Q: The target is 4a-hydroxytetrahydrobiopterin dehydratase from Cytophagia; this stretch may be one domain of it. The binder is a nanobody, and both chains are numbered sequentially from their first residue.
Target sequence: MMWETKENKLYKKFKFADFTQAIKFINQIAELANLVNHHPSILNNYNVVEIWLCTHDDNNQITAKDHELANMINEIK
Starting nanobody: EVQLVESGGGLVQAGGSLRLSCVASGIGASLDFMAWYRQPPGNERDWVATIVGGRTFYADSVKGRFTVSRDNAKNTLYLQMNSLEPEDTATYYCWDGKRDIWGQGTLVTVSS

In silico complex, binder last:
């Protein structure tokens, strides 16, 4: 449930019932990312979605924008 | 330069209400992407609520009790806090997500 710090990035793994729900989740993330103009790395394998957040313009470090996007992603349902 | 100033904090009894304000001033000030955070005594800063693109998001601990809003004409962000509990005691900060700047904070103390 909690975001982890992995190699100077925020990381979380999400699992869904099927591929359709995983893609729906990804599309909701895309909407949020565009809204705040801050975009994650996303890996999808069937019903699993992995997310990495960092700020490339600040030496690939975790910033307040990364934490904020993580908070908003947690509220997707 | 943009500056954020919070106000409206104070002492309130459990079950009470407070409304916090955050005024954004300076050239280029806007409320496009704004959030409230809070820092309980001796603890880390916790996310409370975000308003961006006409949408609002809330931490589970405040959902249904707190409401974030803004008045763009006054460049003022609000946090309406209802049904306050002692665990809501914290210094509340507003954050401008577009510019990554913070206010100085306003203290809220909720007594039993």
């Amino acid at each position: 449930m909690m975001w982890e710090t992995k190699e100077n990035k925020l990381y979380k793994k999400f699992k869904f019932a099927d591929f359709t729900q995983a893609i729906k989740f990804i599309n909701q993330i895309a909407e949020l990312a565009n809204l705040v103009n801050h975009h994650p790395s996303i890996l999808n394998n069937y019903n699993v979605v992995e997310i990495w957040l960092c700020t490339h313009d600040d030496n690939n470090q975790i910033t307040a924008k990364d934490h904020e996007l993580a908070n908003m992603i947690n509220e997707i349902k | 330069e943009v500056q954020l100033v919070e106000s409206g904090g104070g002492l309130v009894q459990a079950g009470g209400s407070l409304r916090l304000s955050c005024v954004a001033s300076g050239i280029g000030a806007s409320l496009d992407f704004m959030a409230w955070y809070r820092q309980p005594p001796g603890n880390e800063r916790d996310w409370v609520a975000t308003i961006v693109g006409g949408r609002t998001f809330y931490a589970d601990s405040v959902k249904g009790r707190f409401t974030v809003s803004r008045d763009n004409a006054k460049n003022t962000l609000y946090l309406q806090m209802n049904s306050l509990e002692p665990e809501d005691t914290a210094t509340y900060y507003c954050w401008d997500g577009k510019r990554d700047i913070w206010g100085q904070g306003t203290l809220v103390t909720v007594s039993s």

A: The structures and binding effects discussed here are all computed predictions; none has been measured.

Q: Take the starting nanobody as the template, meaning the best design so far. Rate V52I: helps, hurts, or neutral?

A: Hurts, and by a wide predicted margin, so the template stays. V52 sits in CDR2, one of the nanobody's variable loops, and rests against the target's L35 and V36. With I52 the model can't settle on a reliable placement. Isoleucine is just as greasy but slightly larger, so the likeliest problem is too little room.

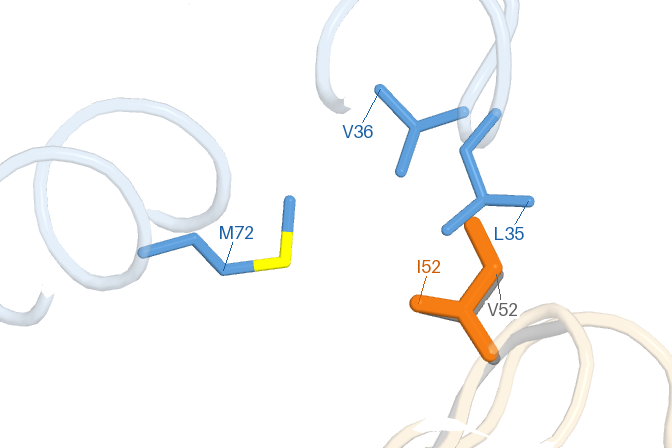
V52I laid onto the template's pose, near the target's L35, V36 and M72 (old side chain gray, new one orange, target residues blue). Dashes in these pictures mark polar contacts in a single prediction; only those that persist from model to model count as bonds in the text.

Q: How would S30T change the interaction with the target?

A: It likely wouldn't change it: the mutant is predicted to bind about as well as the template, which is kept. S30 is in CDR1 and has no lasting contact with the target, and neither does T30. Swapping one small hydroxyl side chain for another, away from the interface, probably gives the target nothing new to respond to.

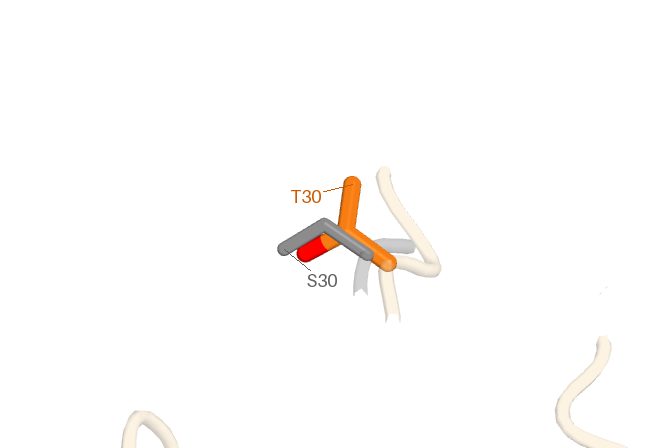
S30T, with no target residue close enough to be drawn.

Q: Does G53D+F57S+Y58G give this binder better affinity for the target than the template has?

A: No, far poorer affinity is predicted, and the template stays. All three positions are in CDR2. In the template, F57 covers the target's L32 and M72, while G53 only grazes L35 and Y58 only grazes E75. The mutant has no dependable predicted pose. Losing the large F57 ring from a greasy patch is a plausible cause, but the three mutations came together and can't be separated here.

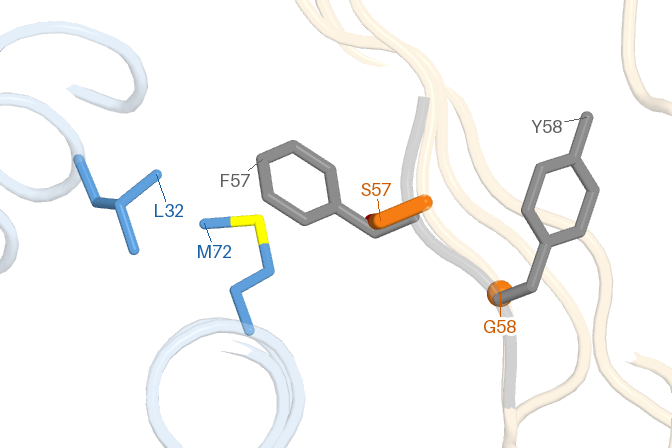
F57S and Y58G laid onto the template's pose, near the target's L32 and M72.

Q: Does the F33I mutant bind the target less well than the template?

A: No, just as well, according to the prediction, and the template is kept. F33, in CDR1, lies against the target's V36 and E68. I33 keeps V36 but gives up E68, while the binder's R55 settles onto the target's L35. The new contact may offset the lost one. Either greasy side chain can cover V36, and neither can hydrogen-bond to E68.

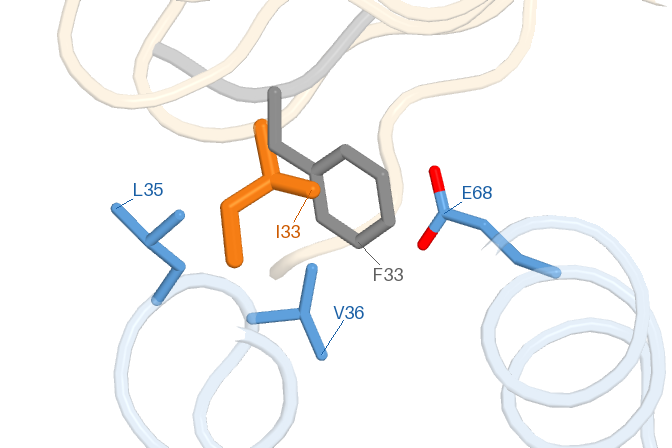
F33I, near the target's L35, V36 and E68.

Q: Rate F57I: helps, hurts, or neutral?

A: Hurts, with a large predicted loss, and the template stays. This is a single mutation, so the effect belongs to position 57 alone. F57 covers the target's L32 and M72; I57 leaves the model without a trustworthy pose. Isoleucine is still hydrophobic, which suggests that grease alone isn't enough and that the broad, flat aromatic ring matters.

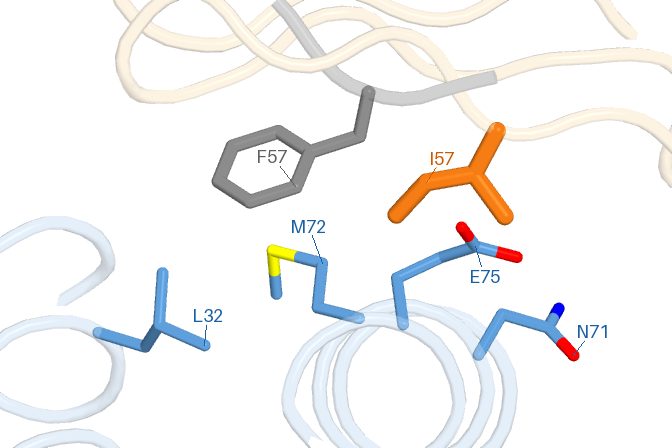
F57I, near the target's L32, N71, M72 and E75.

Q: How would D100T change the interaction with the target?

A: It would weaken it, by a plain predicted step, so the template is unchanged. D100 is in CDR3 and makes only slight contact with the target's A64. T100 removes the negative charge, and the predicted pose is no longer reliable. So small a contact doesn't explain the loss.

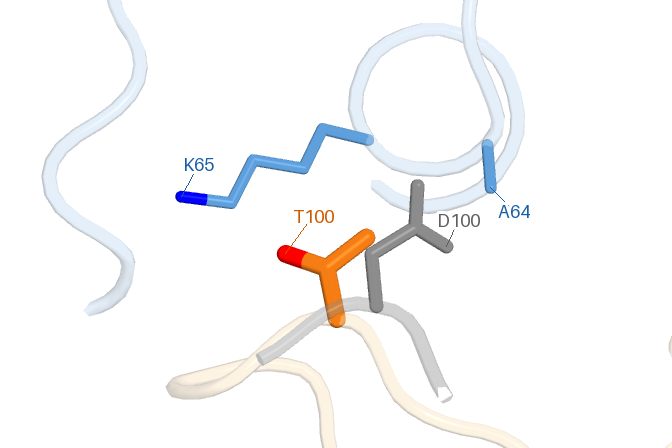
D100T, near the target's A64 and K65.

Q: Does F57G give this binder better affinity for the target than the template has?

A: No, much poorer affinity is expected, and the template stays. Glycine has no side chain to replace the ring that F57 lays over the target's L32 and M72, and no firm pose is predicted. The likely reason is simple: the greasy patch loses its cover.

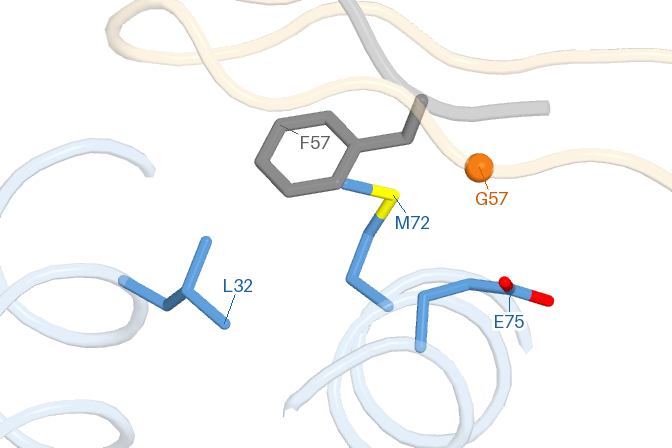
F57G, near the target's L32, M72 and E75.

Q: Does the T50D+F57L+D100R mutant bind the target less well than the template?

A: Yes, far less well by prediction, so it isn't carried forward. T50, in CDR2, hydrogen-bonds to the target's E68 and sits against it. F57 covers L32 and M72, and D100 touches A64 lightly. The mutant's placement is too uncertain to read new contacts from. D50 would put a negative charge near the negative E68, a likely source of repulsion, but its share of the loss can't be isolated.

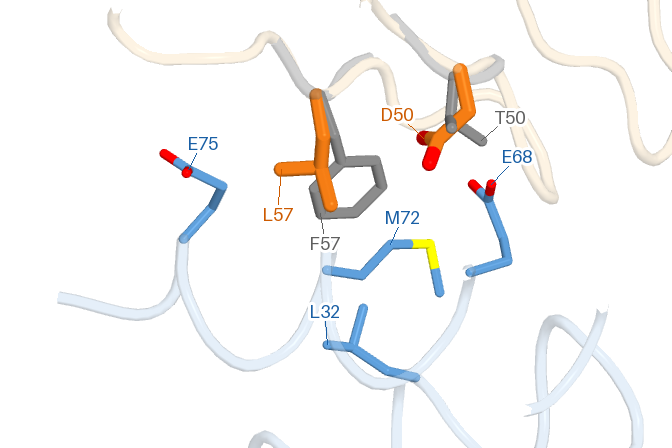
T50D and F57L laid onto the template's pose, near the target's L32, E68, M72 and E75.

Q: Rate F33R: helps, hurts, or neutral?

A: Helps, by a plain predicted step, and F33R becomes the new template. F33 lay against the target's V36 and E68. R33 stays against V36, and its side chain hydrogen-bonds to V36's backbone. Nearby, the binder's Y37 trades its hydrogen bond to E68 for one to the backbone of A64, W47 now rests on E68, and Y58's backbone hydrogen-bonds to E75. A long side chain that can both cover V36 and hydrogen-bond probably suits this spot better than a purely greasy one.

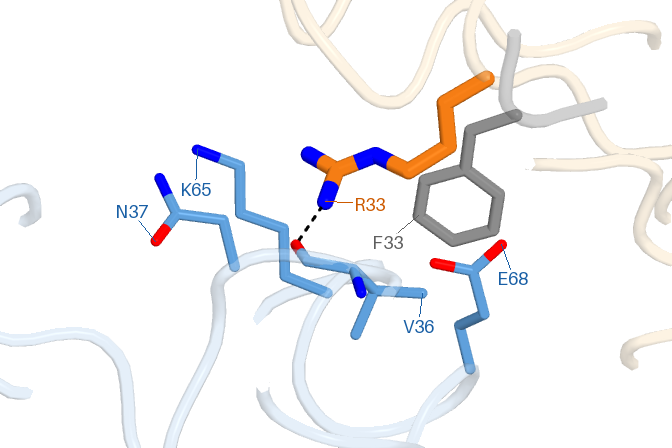
F33R, near the target's V36, N37, K65 and E68.

Q: How would R33A+R55F+W95I change the interaction with the target?

A: It would weaken it, plainly though not drastically, by prediction; the template with R33 stays. The binder also shifts to a different pose. A33 now sits against the target's E31, F55 in CDR2 against E75 and I76, and I95 in CDR3 only brushes L35. Gone are R33's hydrogen bond to V36's backbone and W95's broad contact with A64, K65 and E68. Losing these probably costs binding, but the mutations can't be told apart.

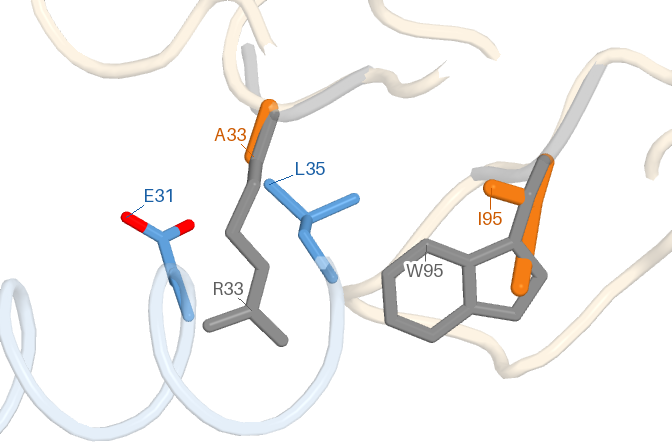
R33A and W95I, with the old binder laid onto the new pose, near the target's E31 and L35.

Q: Does R33N give this binder better affinity for the target than the template has?

A: Yes, better affinity is predicted, and R33N becomes the new template. N33 gives up R33's contact with the target's V36 and the hydrogen bond to its backbone, and hydrogen-bonds to E68 instead. The binder's V52 now also rests on V36. A compact polar side chain that can reach E68 probably makes good use of this position, even without arginine's charge.

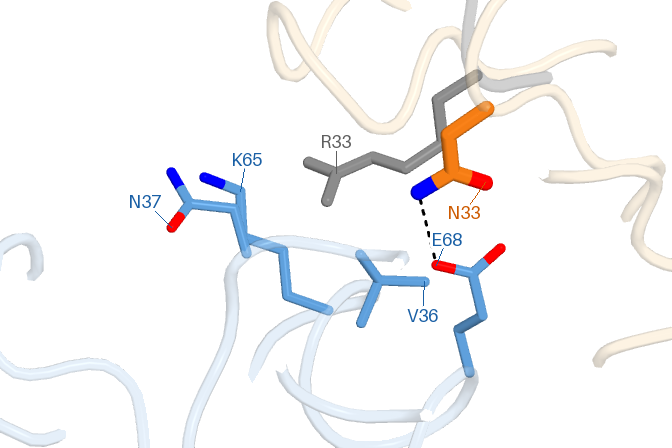
R33N, near the target's V36, N37, K65 and E68.

Q: Does the A35S+T50L+Y58F mutant bind the target less well than the template?

A: Yes, much less well in the prediction, so the template stays. S35, in CDR1, touches the target's E68 as lightly as A35 did. L50 loses T50's hydrogen bond to E68 and lies against E68 and M72 instead. F58 keeps only a faint contact with E75, without Y58's backbone hydrogen bond. Placing a greasy side chain against a charged glutamate is a likely cost, though no mutation here is tested alone.

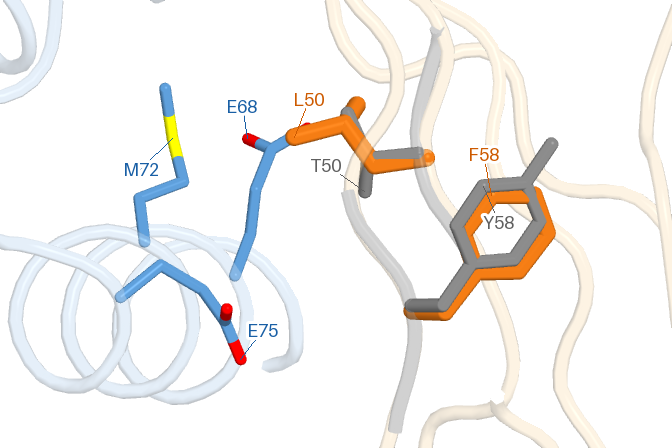
T50L and Y58F, near the target's E68, M72 and E75.

Q: Rate G54D: helps, hurts, or neutral?

A: Hurts, by a plain predicted step, and the template is kept. G54 is in CDR2 but has no lasting contact with the target, and D54 has none either. The contacts therefore don't explain the loss.

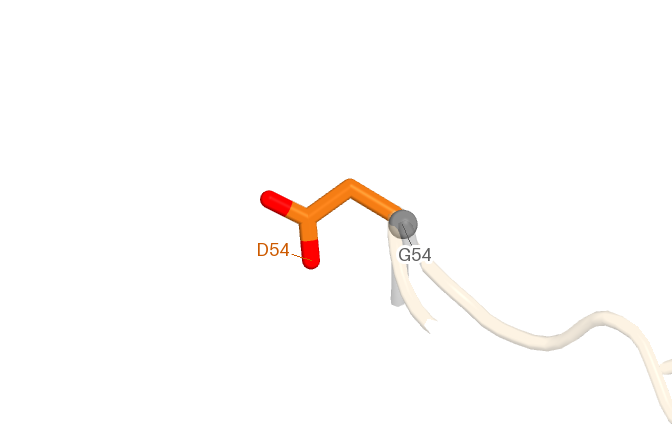
G54D, with no target residue close enough to be drawn.

Q: How would R55F+Y58G+W95I change the interaction with the target?

A: It would weaken it severely, by prediction, so the template stays. R55 lies close to the target's E31, L32 and L35, Y58's backbone hydrogen-bonds to E75, and W95 spreads over A64, K65 and E68. The mutant has no pose worth trusting. Replacing W95's large aromatic surface with a smaller side chain may be part of the trouble, but the combination hides each mutation's share.

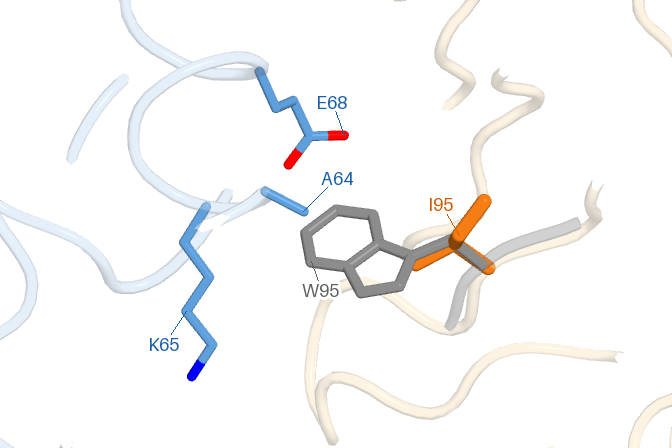
W95I laid onto the template's pose, near the target's A64, K65 and E68.

Q: Does V52L give this binder better affinity for the target than the template has?

A: No, far poorer affinity is predicted, and the template is unchanged. V52 lies against the target's L35 and V36; with L52 the predicted placement becomes unreliable. As with V52I, the side chain stays hydrophobic but grows, so a shortage of space is again the likely reason.

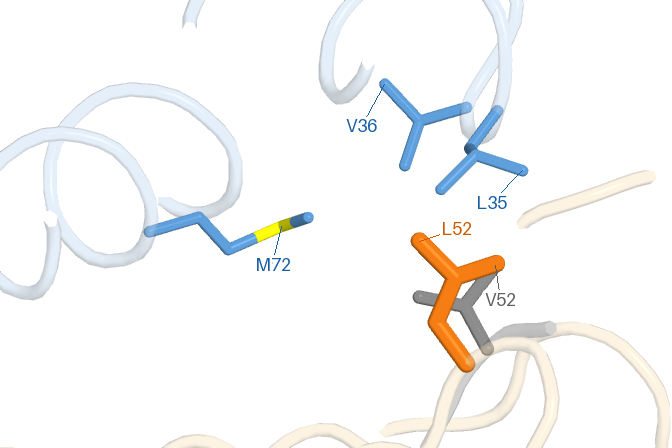
V52L, near the target's L35, V36 and M72.

Q: Does the A35D+G53N+Y58W mutant bind the target less well than the template?

A: Yes, far less well, the model suggests, and the template stays. A35 is lightly in contact with the target's E68, G53 with L35, and Y58's backbone hydrogen-bonds to E75. None of the replacements can be placed with confidence. D35 would bring a negative charge towards E68, so repulsion is a reasonable suspicion, but not one this trio can prove.

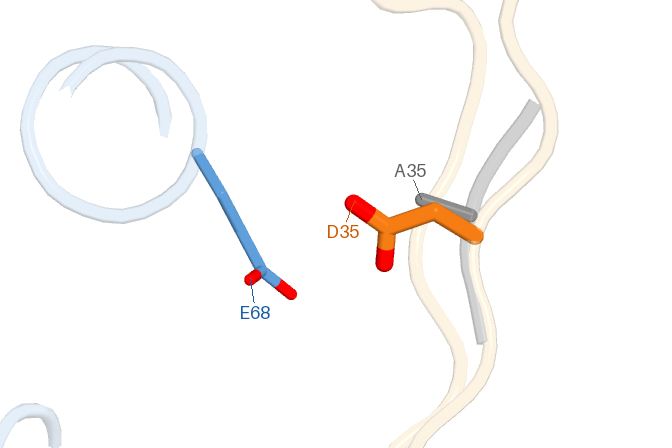
A35D, near the target's E68.

Q: Rate Y58W: helps, hurts, or neutral?

A: Hurts, by a plain predicted step, so the template stays. Tested alone, W58 keeps only a faint contact with the target's E75, and the backbone hydrogen bond that Y58 made is gone. Tryptophan's bulk may push the loop away from its earlier position.

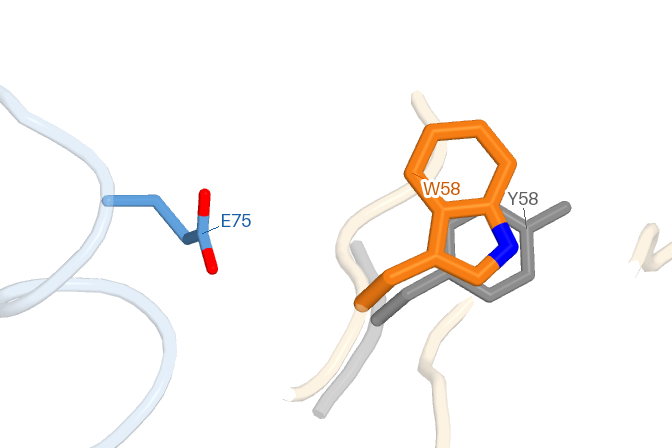
Y58W, near the target's E75.

Q: How would N33H+G54D+Y58F change the interaction with the target?

A: It would strengthen it, by a plain predicted step, and the triple mutant becomes the new template. H33 keeps the hydrogen bond to the target's E68 and also lies against V36 and E68. D54 still has no lasting contact, and F58 keeps the backbone hydrogen bond to E75. R55 and F57 both gain contact with L35. Histidine's ring, polar yet flat, probably lets it do two jobs at once, but the gain belongs to the combination.

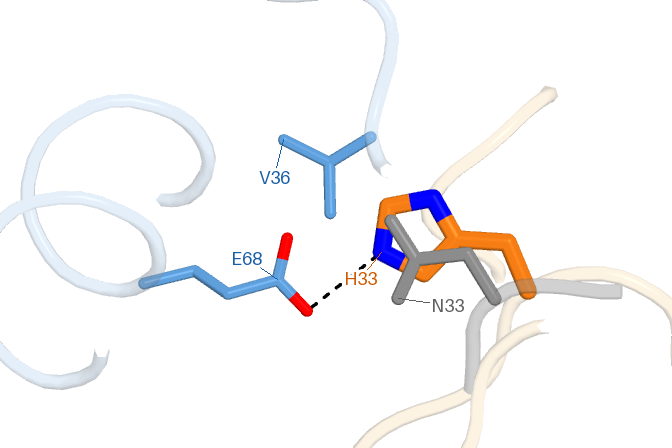
N33H, near the target's V36 and E68.

Q: Which design is the best overall, and how does it compare with the start?

A: It is that last triple mutant, which differs from the starting nanobody by F33H, G54D and Y58F. It is predicted to bind far better than the start, with moderate confidence in its interface.
Final nanobody: EVQLVESGGGLVQAGGSLRLSCVASGIGASLDHMAWYRQPPGNERDWVATIVGDRTFFADSVKGRFTVSRDNAKNTLYLQMNSLEPEDTATYYCWDGKRDIWGQGTLVTVSS

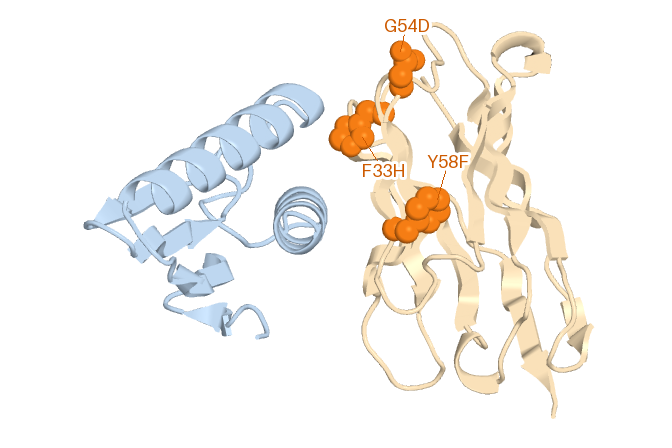
The whole final complex, target pale blue and binder pale orange, with the side chains that differ from the start as orange spheres.

Q: What does this target want from a binder?

A: The predictions favor a binder that covers a greasy patch (L32, L35, V36 and M72 on the target) while satisfying the acids around it (E31, E68 and E75).

F57 is the clearest anchor. Isoleucine and glycine each fail badly there alone in the predictions, and serine and leucine appear only in failed combinations, so a large aromatic ring is favored. V52 should stay small and hydrophobic, since both larger relatives, isoleucine and leucine, are predicted to lose heavily.

Position 33 favors a side chain that can hydrogen-bond. Phenylalanine and isoleucine come out about equal, arginine is predicted to improve on phenylalanine, and asparagine on arginine. Histidine does better still, but only as part of a combination.

At position 58, what seems to matter is the backbone hydrogen bond to E75. Tryptophan loses it and is predicted to bind less well, while phenylalanine keeps it in the best design but not in a failed one.

Other positions carry more doubt. T50 hydrogen-bonds to E68, W95 spreads over A64, K65 and E68, and R55 forms a salt bridge with E31 in the final model. All three look worth keeping, but their replacements were tried only in combinations. K63, never varied, pairs its positive charge with E75. D100 is also best kept, for reasons the contacts don't show.

What to avoid is extra bulk at V52, a lost ring at F57 and, more tentatively, new negative charge facing E68. G54D is a caution against reading too much into one result: it is predicted to hurt alone, yet it is part of the best design.